Editing a nanobody against ribosomal silencing factor RsfS

The target is ribosomal silencing factor RsfS from Candidatus Bipolaricaulota: MSGPERALLDRAAALLAAKKGARLTVVDVGASSIPTSYFLIASGENPVHVRALGNELLAKMPLAPRRVEGMREGRWALLDYGDFVVHLFHDEVRAFYDIEGIWPQTQVTPWTGLHTSPPSV

The starting binder is a nanobody, numbered sequentially rather than by an antibody scheme: EVQLVESGGGLVQPGGSLRLSCAASGFLFFVYGMSWVRQAPGKGLEWVATINLNGKKIDYVDSVKGRFTISRDNAKKSLYLQMNSLRAEDTAVYYCAKDTLGTNEIDYRGQGTLVTVSS

Here is the predicted structure of the unmutated complex.
């Protein structure tokens, strides 16, 4: 079931996709001992692109993140929205750290986009 | 601001045990890999052990394998090192370190905790 946290996550993902973020991925970490429910992971092509992705969220999300880390370097940026954490990686860094690979495949889902016509209003 | 506060050190005889703790604050602890590093008197830093964010990837320097156990509690923002079968060469100041995002560098900034293993 979608909750407010999932709706906010989906909005973040849509902003990242519109800004050409690659390989958008959702990891359900809610059953773990980690104090958040989801990771939203995306790649940028280079540090400038990673920073642009993060800045898009800062500019257009309806809430400010509690904490932002790693934006200056543009290698691995974190935006903490409480119920989910956004991870923005330079593509090479993502492959090296493999953060989604440490979770069971059943908890890792590609984010494939928005549906433009929900069944009802 | 990032804070790492080590505790649990002391004087112990060879073969003894100690448990080190590190209290962390000021950063999103549960996303970072964490490490213990140590510095023996008059020596450089030596990496001791590393644990990833969910505790599933753990590694040790060969000289401590089988004797030391690293663990973490993400809810309590705490890192631990259980040290058993201590030897004189384990004498050092032990530091808690966090990974930096996207580099090979580690960030240690606490005062450390002194472990002295002596007869």

All structures and outcomes described here are computed predictions, and none has been measured.

1. The edit p.Leu53Asp puts a negative charge in the binder's CDR2 loop, replacing a leucine that rests against target Phe39, Ile99 and Ile102. The variant is predicted to be a far worse binder than the running best, here the starting design, and is set aside. It cannot be placed reliably on the target, so its contacts are unknown. The likely problem is that aspartate must shed water to enter this hydrophobic patch and finds no polar partner in return.

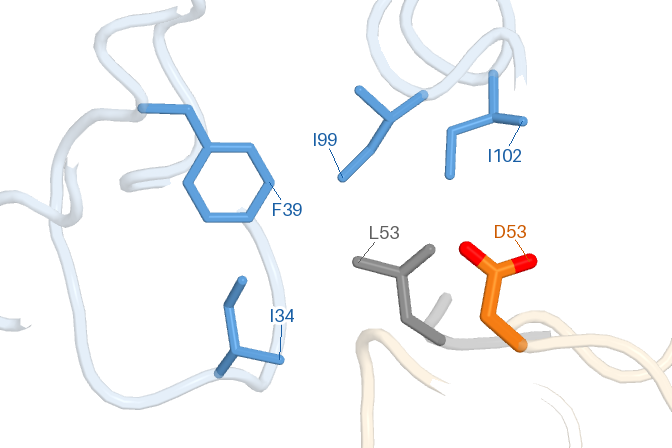
Binder edit p.Leu53Asp, with the old side chain in gray, the new one in orange, and target Ile34, Phe39, Ile99 and Ile102 in blue. In every panel, a dashed line is a polar contact in that particular model; some don't hold up in repeat predictions, and the text doesn't count them.

2. In CDR1, p.Phe30Val shrinks a side chain that lies against target Ile34, Pro35, Thr36 and Val85. The variant shows a large loss in predicted affinity, and the starting design stays. No dependable binding arrangement emerges. Valine is still hydrophobic, but with the other loop residues unchanged it probably cannot cover the surface that the ring does.

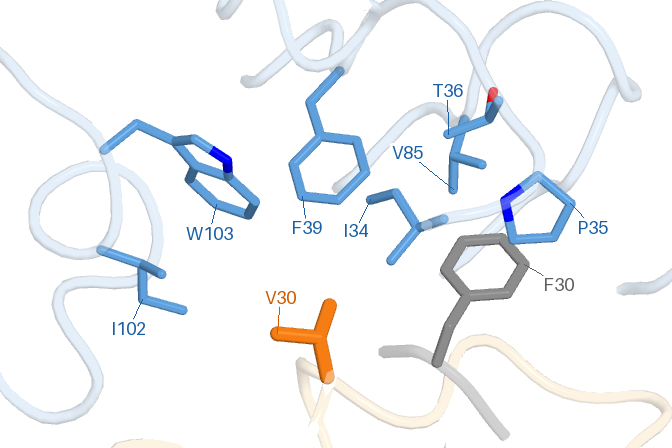
Binder edit p.Phe30Val among target residues including Ile34, Pro35, Thr36 and Val85.

3. This variant combines p.Val31Trp in CDR1, p.Leu53Ile in CDR2 and p.Leu101His in CDR3. Binder Val31 touches target Leu78 and His87, Leu53 meets target Phe39, Ile99 and Ile102, and Leu101 lies against target Glu69, Trp76 and Leu78. Binding is expected to fall sharply, and the edits are dropped. The complex is too uncertain to inspect. A bulky tryptophan or a more polar histidine could disturb these largely hydrophobic contacts, but the effects cannot be separated.

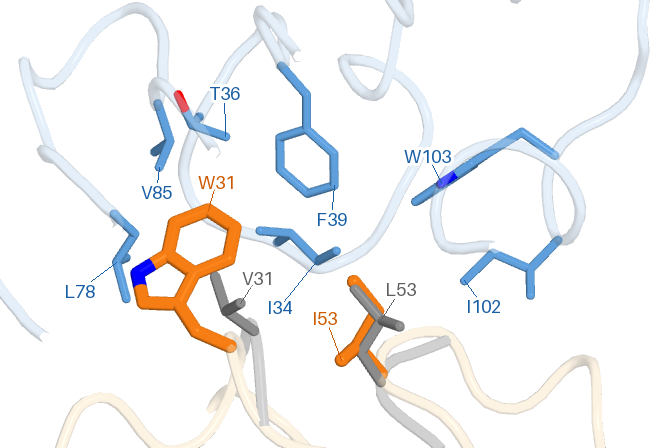
Binder edits p.Val31Trp and p.Leu53Ile, with target residues including Phe39, Leu78 and Ile102.

4. Here p.Phe30Val returns alongside p.Asn52Ile and p.Leu53Pro in CDR2. Binder Phe30 covers target Ile34 to Thr36 and Val85, Asn52 grazes target Ile102, and Leu53 meets target Phe39, Ile99 and Ile102. Carrying these edits, the binder is improved in predicted binding and becomes the running best. It also sits differently: Val30 now contacts target Ile34, Phe39, Ile102 and Trp103, Ile52 reaches target Phe96, and Pro53 lies against target Tyr97. Binder Leu28 gains target Ile34 and Phe39, and Val31 also meets that phenylalanine. Backbone hydrogen bonds from binder Gly26 and Leu28 to target Arg67 and Glu69 disappear, as does the Leu28 contact with target Asp80. Val30 seems to take over part of the patch that Leu53 vacates, which could explain why an edit that is costly alone works in this combination.

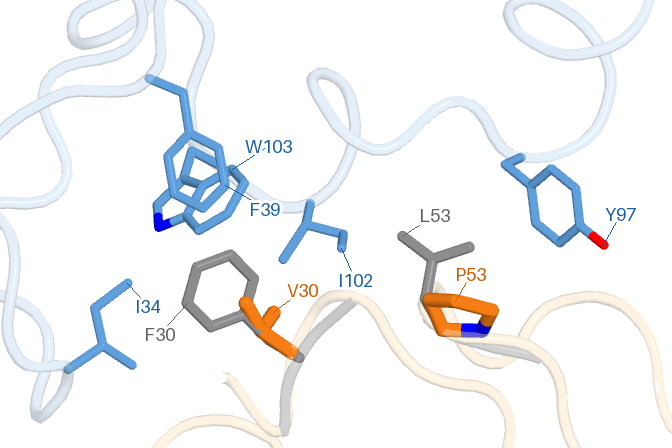
Binder edits p.Phe30Val and p.Leu53Pro, with the old binder overlaid on the new pose beside target Ile34, Phe39, Tyr97, Ile102 and Trp103.

5. The edit p.Thr103Ser removes a methyl group from a CDR3 residue that, in the shifted arrangement, only brushes target Tyr97. Compared with the running best, it produces tighter predicted binding and is carried forward. Serine makes the same marginal contact, so the contacts do not explain the gain.

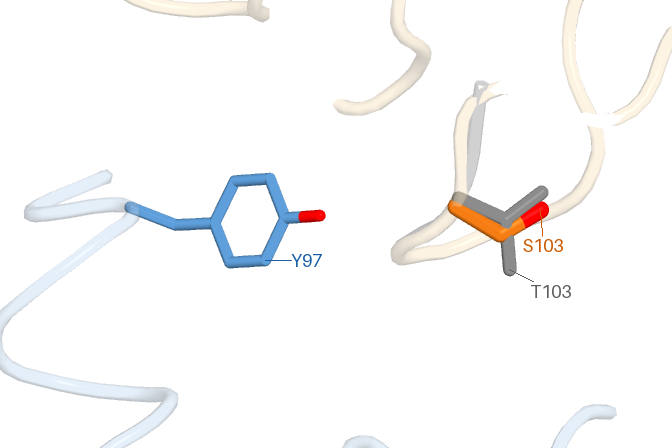
Binder edit p.Thr103Ser beside target Tyr97.

6. Also in CDR3, p.Thr100Arg puts a long, positively charged side chain where threonine lightly touches target Glu69. The predicted effect on binding is strongly detrimental, and Thr100 stays. Despite their opposite charges, arginine also makes only a glancing contact with the glutamate. Elsewhere, binder Leu28 trades target Phe39 for Val85, Val31 gains target His87, and Gly102 loses its backbone hydrogen bond to target Tyr97. Accommodating arginine may disturb the loop without earning a salt bridge.

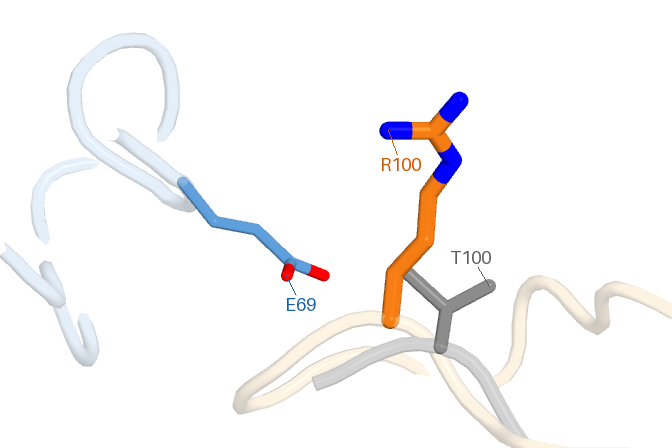
Binder edit p.Thr100Arg beside target Glu69.

7. The edit p.Gly102Val adds a branched side chain to a CDR3 residue whose backbone hydrogen-bonds to target Arg75 and Tyr97. The variant is modelled as a much worse binder than the running best and is discarded. Its position on the target is unresolved. Glycine can approach a surface closely and adopt backbone angles unfavorable to valine, and either property could matter for these bonds.

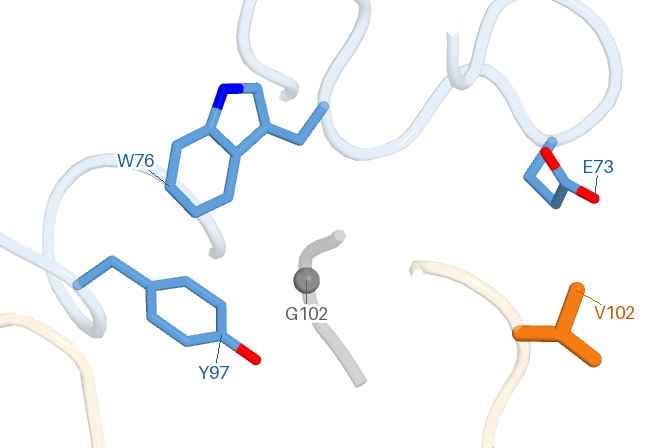
Binder edit p.Gly102Val, with the variant overlaid on the earlier design's pose near target Glu73, Trp76 and Tyr97.

8. Back in CDR1, p.Val31Phe enlarges a residue that now nestles against target Phe39 and Trp76. The result is a large loss in computed affinity, so Val31 is retained. No trustworthy complex is obtained. Aromatic neighbors might seem to invite another ring, but the space probably fits only something small, a reading consistent with the tryptophan in variant 3.

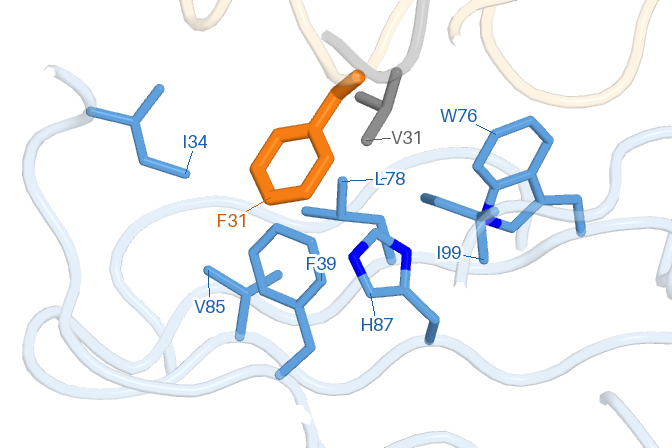
Binder edit p.Val31Phe among target residues including Phe39, Trp76, Leu78 and His87.

9. This variant joins p.Leu28Phe and p.Tyr32Trp in CDR1 with p.Gly102Thr in CDR3. Binder Leu28 touches target Ile34 and Phe39, Tyr32 hydrogen-bonds to target Arg67 and Glu69, and the Gly102 backbone bonds to target Arg75 and Tyr97. Binding is expected to fall steeply, and the running best stands. The new contacts cannot be assigned with confidence. Losing the glycine may be enough, given variant 7, although both larger rings could contribute, and tryptophan lacks the tyrosine hydroxyl.

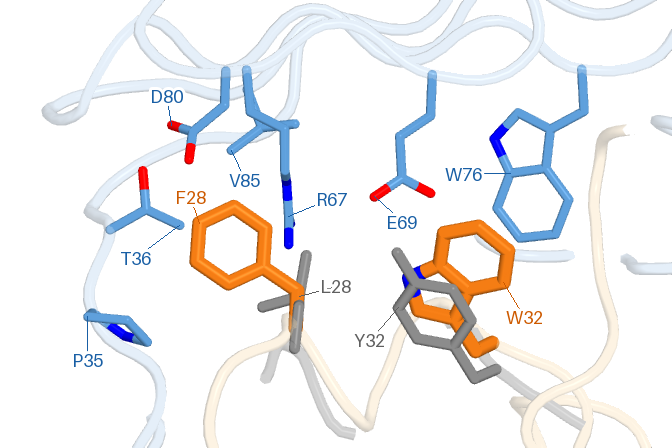
Binder edits p.Leu28Phe and p.Tyr32Trp, with target residues including Pro35, Arg67, Glu69 and Val85.

10. The edit p.Val30Phe restores the original CDR1 residue where valine now touches target Ile102 and Trp103. Carrying it, the binder is greatly impaired in predicted binding, and Val30 stays. The variant has no well-defined placement. This mirrors variant 2: phenylalanine appears to suit the starting arrangement and valine the shifted one, where a ring probably lacks room. The preferred residue depends on the rest of the binder.

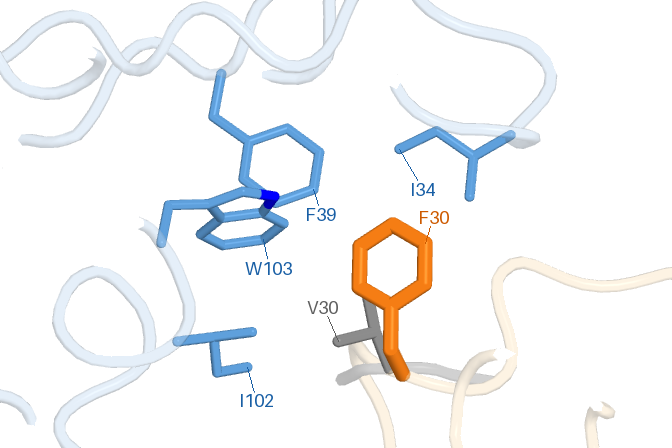
Binder edit p.Val30Phe with target Ile34, Phe39, Ile102 and Trp103.

11. Here p.Tyr32Met in CDR1 accompanies p.Pro53Tyr and p.Asn54Gly in CDR2. Binder Tyr32 hydrogen-bonds to target Arg67 and Glu69, Pro53 rests on target Tyr97, and Asn54 bonds to that tyrosine's backbone while touching target Ile102. Together the edits produce much looser predicted binding and are not kept. The resulting geometry is uncertain. Removing two hydrogen-bonding side chains and exchanging a compact proline for a large ring are all plausible costs, but none is isolated.

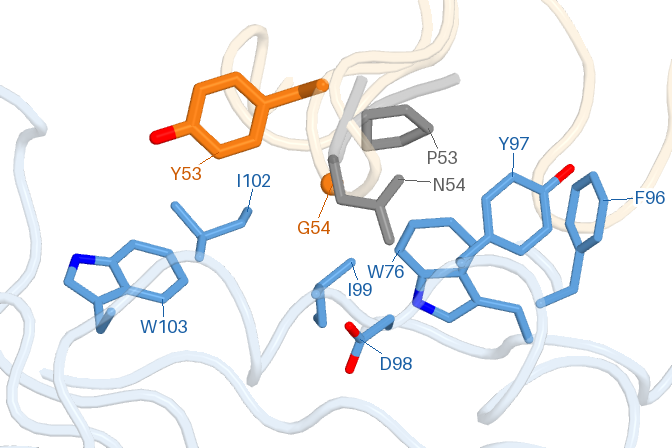
Binder edits p.Pro53Tyr and p.Asn54Gly, with target residues including Phe96, Tyr97, Asp98 and Ile102.

12. The edit p.Asp99Leu makes an acidic CDR3 residue hydrophobic, at a position with no persistent target contact. The predicted effect on binding is favorable, and the variant becomes the running best. Leucine makes no lasting contact either, but binder Leu101 gains a backbone hydrogen bond to target Glu69. The benefit is therefore probably indirect, perhaps through a change in loop shape or less negative charge in a loop that faces a glutamate.

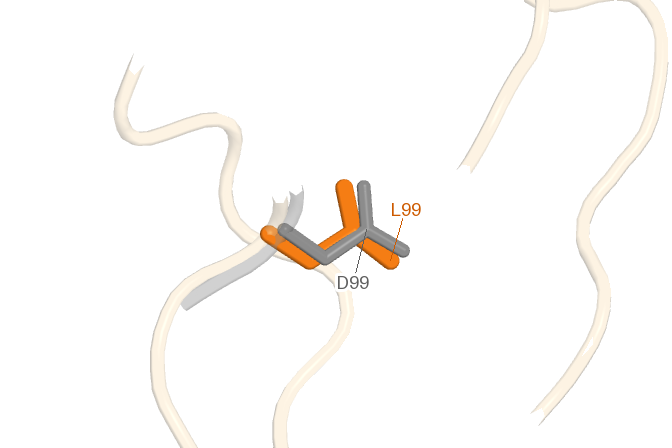
Binder edit p.Asp99Leu, with no target residue near enough to be drawn.

13. In CDR1, p.Leu28Pro replaces the leucine lying against target Ile34 and Phe39. The variant is predicted to be a worse binder than the running best, and Leu28 remains. Proline keeps no regular contact with the target. Its short ring presumably cannot reach the hydrophobic surface that leucine covers.

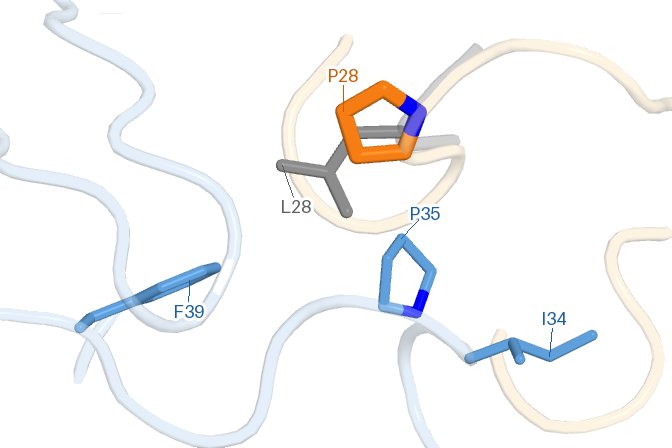
Binder edit p.Leu28Pro with target Ile34, Pro35 and Phe39.

14. This variant carries p.Ile52Thr and p.Pro53Gly in CDR2 and p.Asn104Asp in CDR3. In the running best, binder Ile52 and Pro53 both lean on target Tyr97, while Asn104 has no consistent target partner. The edits bring a loss in predicted affinity and are dropped. Thr52 still meets target Tyr97, Gly53 only skims target Ile102, and Asp104 remains unengaged. Binder Leu28 moves from target Ile34 and Phe39 to Pro35 and Val85, while Tyr32 regains a hydrogen bond to target Arg67 that the running best now lacks. Losing proline's contact and stiffness is a plausible cause, though the other edits may share it.

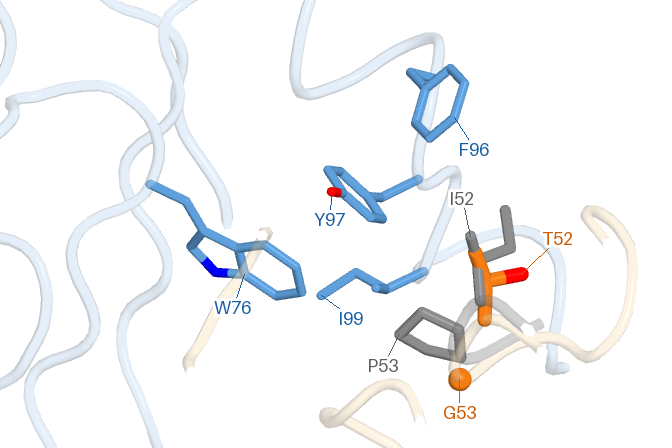
Binder edits p.Ile52Thr and p.Pro53Gly with target Trp76, Phe96, Tyr97 and Ile99.

15. Next, p.Ile52Ser in CDR2 comes with p.Leu101Ile and p.Gly102Thr in CDR3. Binder Ile52 touches target Tyr97, Leu101 contacts target Glu69, Trp76 and Leu78, and Gly102 bonds to target Arg75 and Tyr97. Binding is expected to fall a long way, leaving the running best in place. No reliable interface is available to examine. A branched residue at position 102 is again a suspect, alongside the smaller, polar serine and the altered shape at 101.

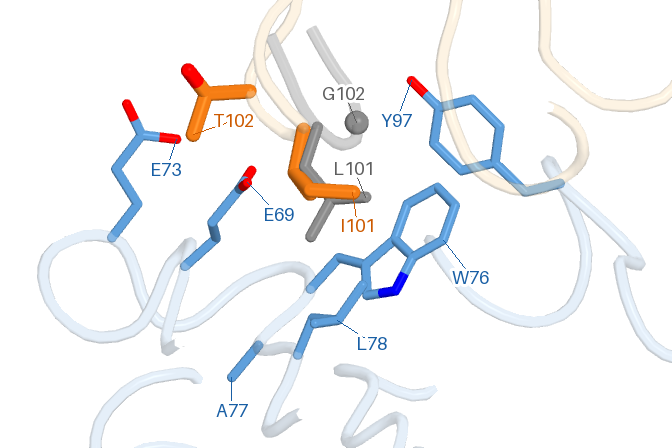
Binder edits p.Leu101Ile and p.Gly102Thr, with target residues including Glu69, Trp76, Leu78 and Tyr97.

16. The edits p.Tyr32Phe, p.Pro53Thr and p.Gly102Tyr alter one residue in each CDR. Binder Tyr32 hydrogen-bonds to target Glu69, Pro53 lies on target Tyr97, and Gly102 bonds to target Arg75 and Tyr97. With these edits, the binder is severely impaired in modelled binding, and none is kept. How it would sit is unclear. The missing hydroxyl at 32, a more flexible backbone at 53 and added bulk at 102 could each be responsible.

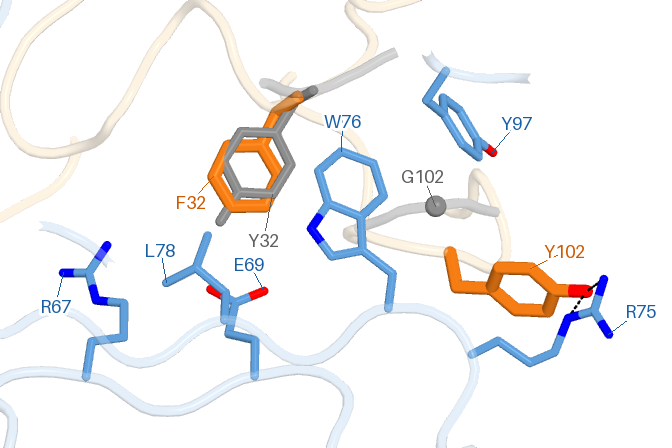
Binder edits p.Gly102Tyr and p.Tyr32Phe, with target residues including Glu69, Arg75, Trp76 and Tyr97.

17. The edit p.Pro53Met puts a long, flexible side chain in place of the CDR2 proline that contacts target Tyr97. It produces looser predicted binding than the running best, so Pro53 stays. Methionine actually reaches more of the target, touching Trp76, Tyr97, Ile99 and Ile102, but binder Gly102 loses its backbone hydrogen bond to target Arg75. The wider contact apparently does not repay the loss of that bond or of proline's rigidity.

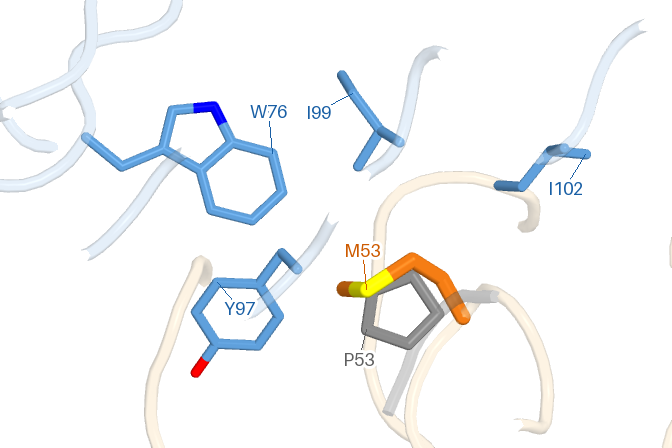
Binder edit p.Pro53Met with target Trp76, Tyr97, Ile99 and Ile102.

18. Consecutive CDR3 residues change in p.Thr100His, p.Leu101Ile and p.Gly102Trp. Binder Thr100 grazes target Glu69, Leu101 bonds to that glutamate and lies against it and target Trp76 and Leu78, and Gly102 bonds to target Arg75 and Tyr97. The predicted effect on binding is strongly detrimental, and the variant is set aside. His100 has no stable contact, while Ile101 loses target Leu78 and the hydrogen bond to Glu69. Trp102 spreads over target Glu73, Arg75 and Trp76, keeping the bond to Tyr97 but not the one to Arg75. The added surface seems a poor substitute for the loop's earlier fit, though no single edit can be blamed.

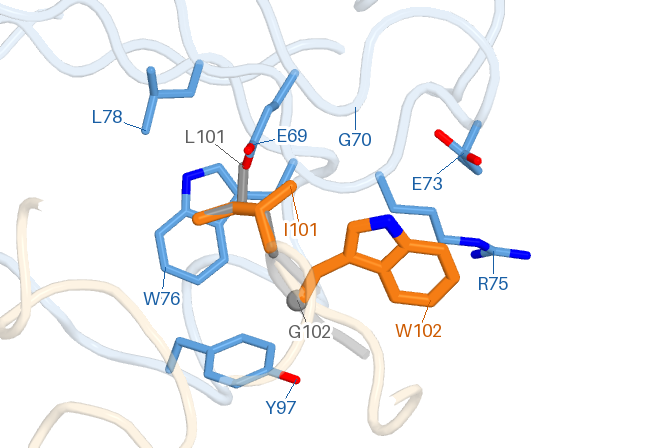
Binder edits p.Leu101Ile and p.Gly102Trp, with target residues including Glu69, Glu73, Arg75, Trp76, Leu78 and Tyr97.

The overall best is variant 12, which carries p.Phe30Val, p.Asn52Ile, p.Leu53Pro, p.Asp99Leu and p.Thr103Ser. It is predicted to bind far better than the starting design, with a confidently modelled interface.

Its sequence is: EVQLVESGGGLVQPGGSLRLSCAASGFLFVVYGMSWVRQAPGKGLEWVATIIPNGKKIDYVDSVKGRFTISRDNAKKSLYLQMNSLRAEDTAVYYCAKLTLGSNEIDYRGQGTLVTVSS

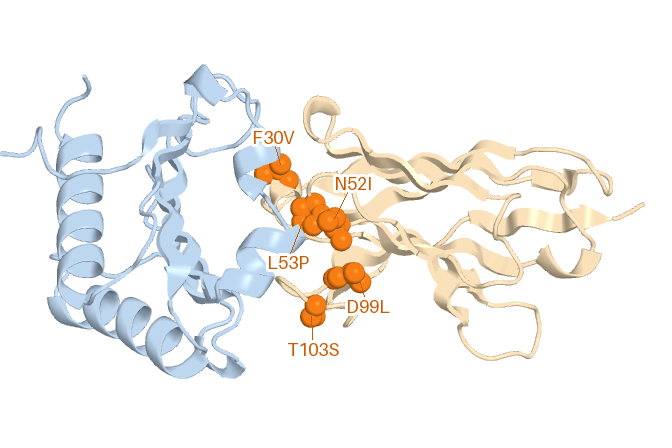
The whole final complex, with the target in pale blue, the binder in pale orange and the side chains that differ from the start as orange spheres.

Against this target, the predictions favor modestly sized hydrophobic side chains supported by hydrogen bonds. In CDR1, binder Leu28, Val30 and Val31 together cover target Ile34, Phe39, Trp76, His87, Ile102 and Trp103, while Tyr32 hydrogen-bonds to target Glu69. In CDR2, Ile52 and Pro53 rest on target Tyr97, and Asn54 bonds to the backbone of target Tyr97 and Asp98. Val30, Ile52 and Pro53 are best treated as a set, and the evidence for Tyr32, Ile52, Asn54 and Leu101 comes only from contacts and combined edits.

In CDR3, the predictions favor Leu101 against target Trp76 and Leu78, followed by Gly102, with their backbones bonding to target Glu69, Arg75 and Tyr97. Binder Leu99 and Ser103 each help despite little or no direct contact. The predictions disfavor aspartate at binder position 53 in the starting arrangement and, in the shifted one, phenylalanine at 30 or 31, proline at 28, methionine at 53 and arginine at 100. Every variant that replaces Gly102 is also predicted to bind far worse. Overall, they favor preserving the close fit of the loops over adding bulk to reach more of the target.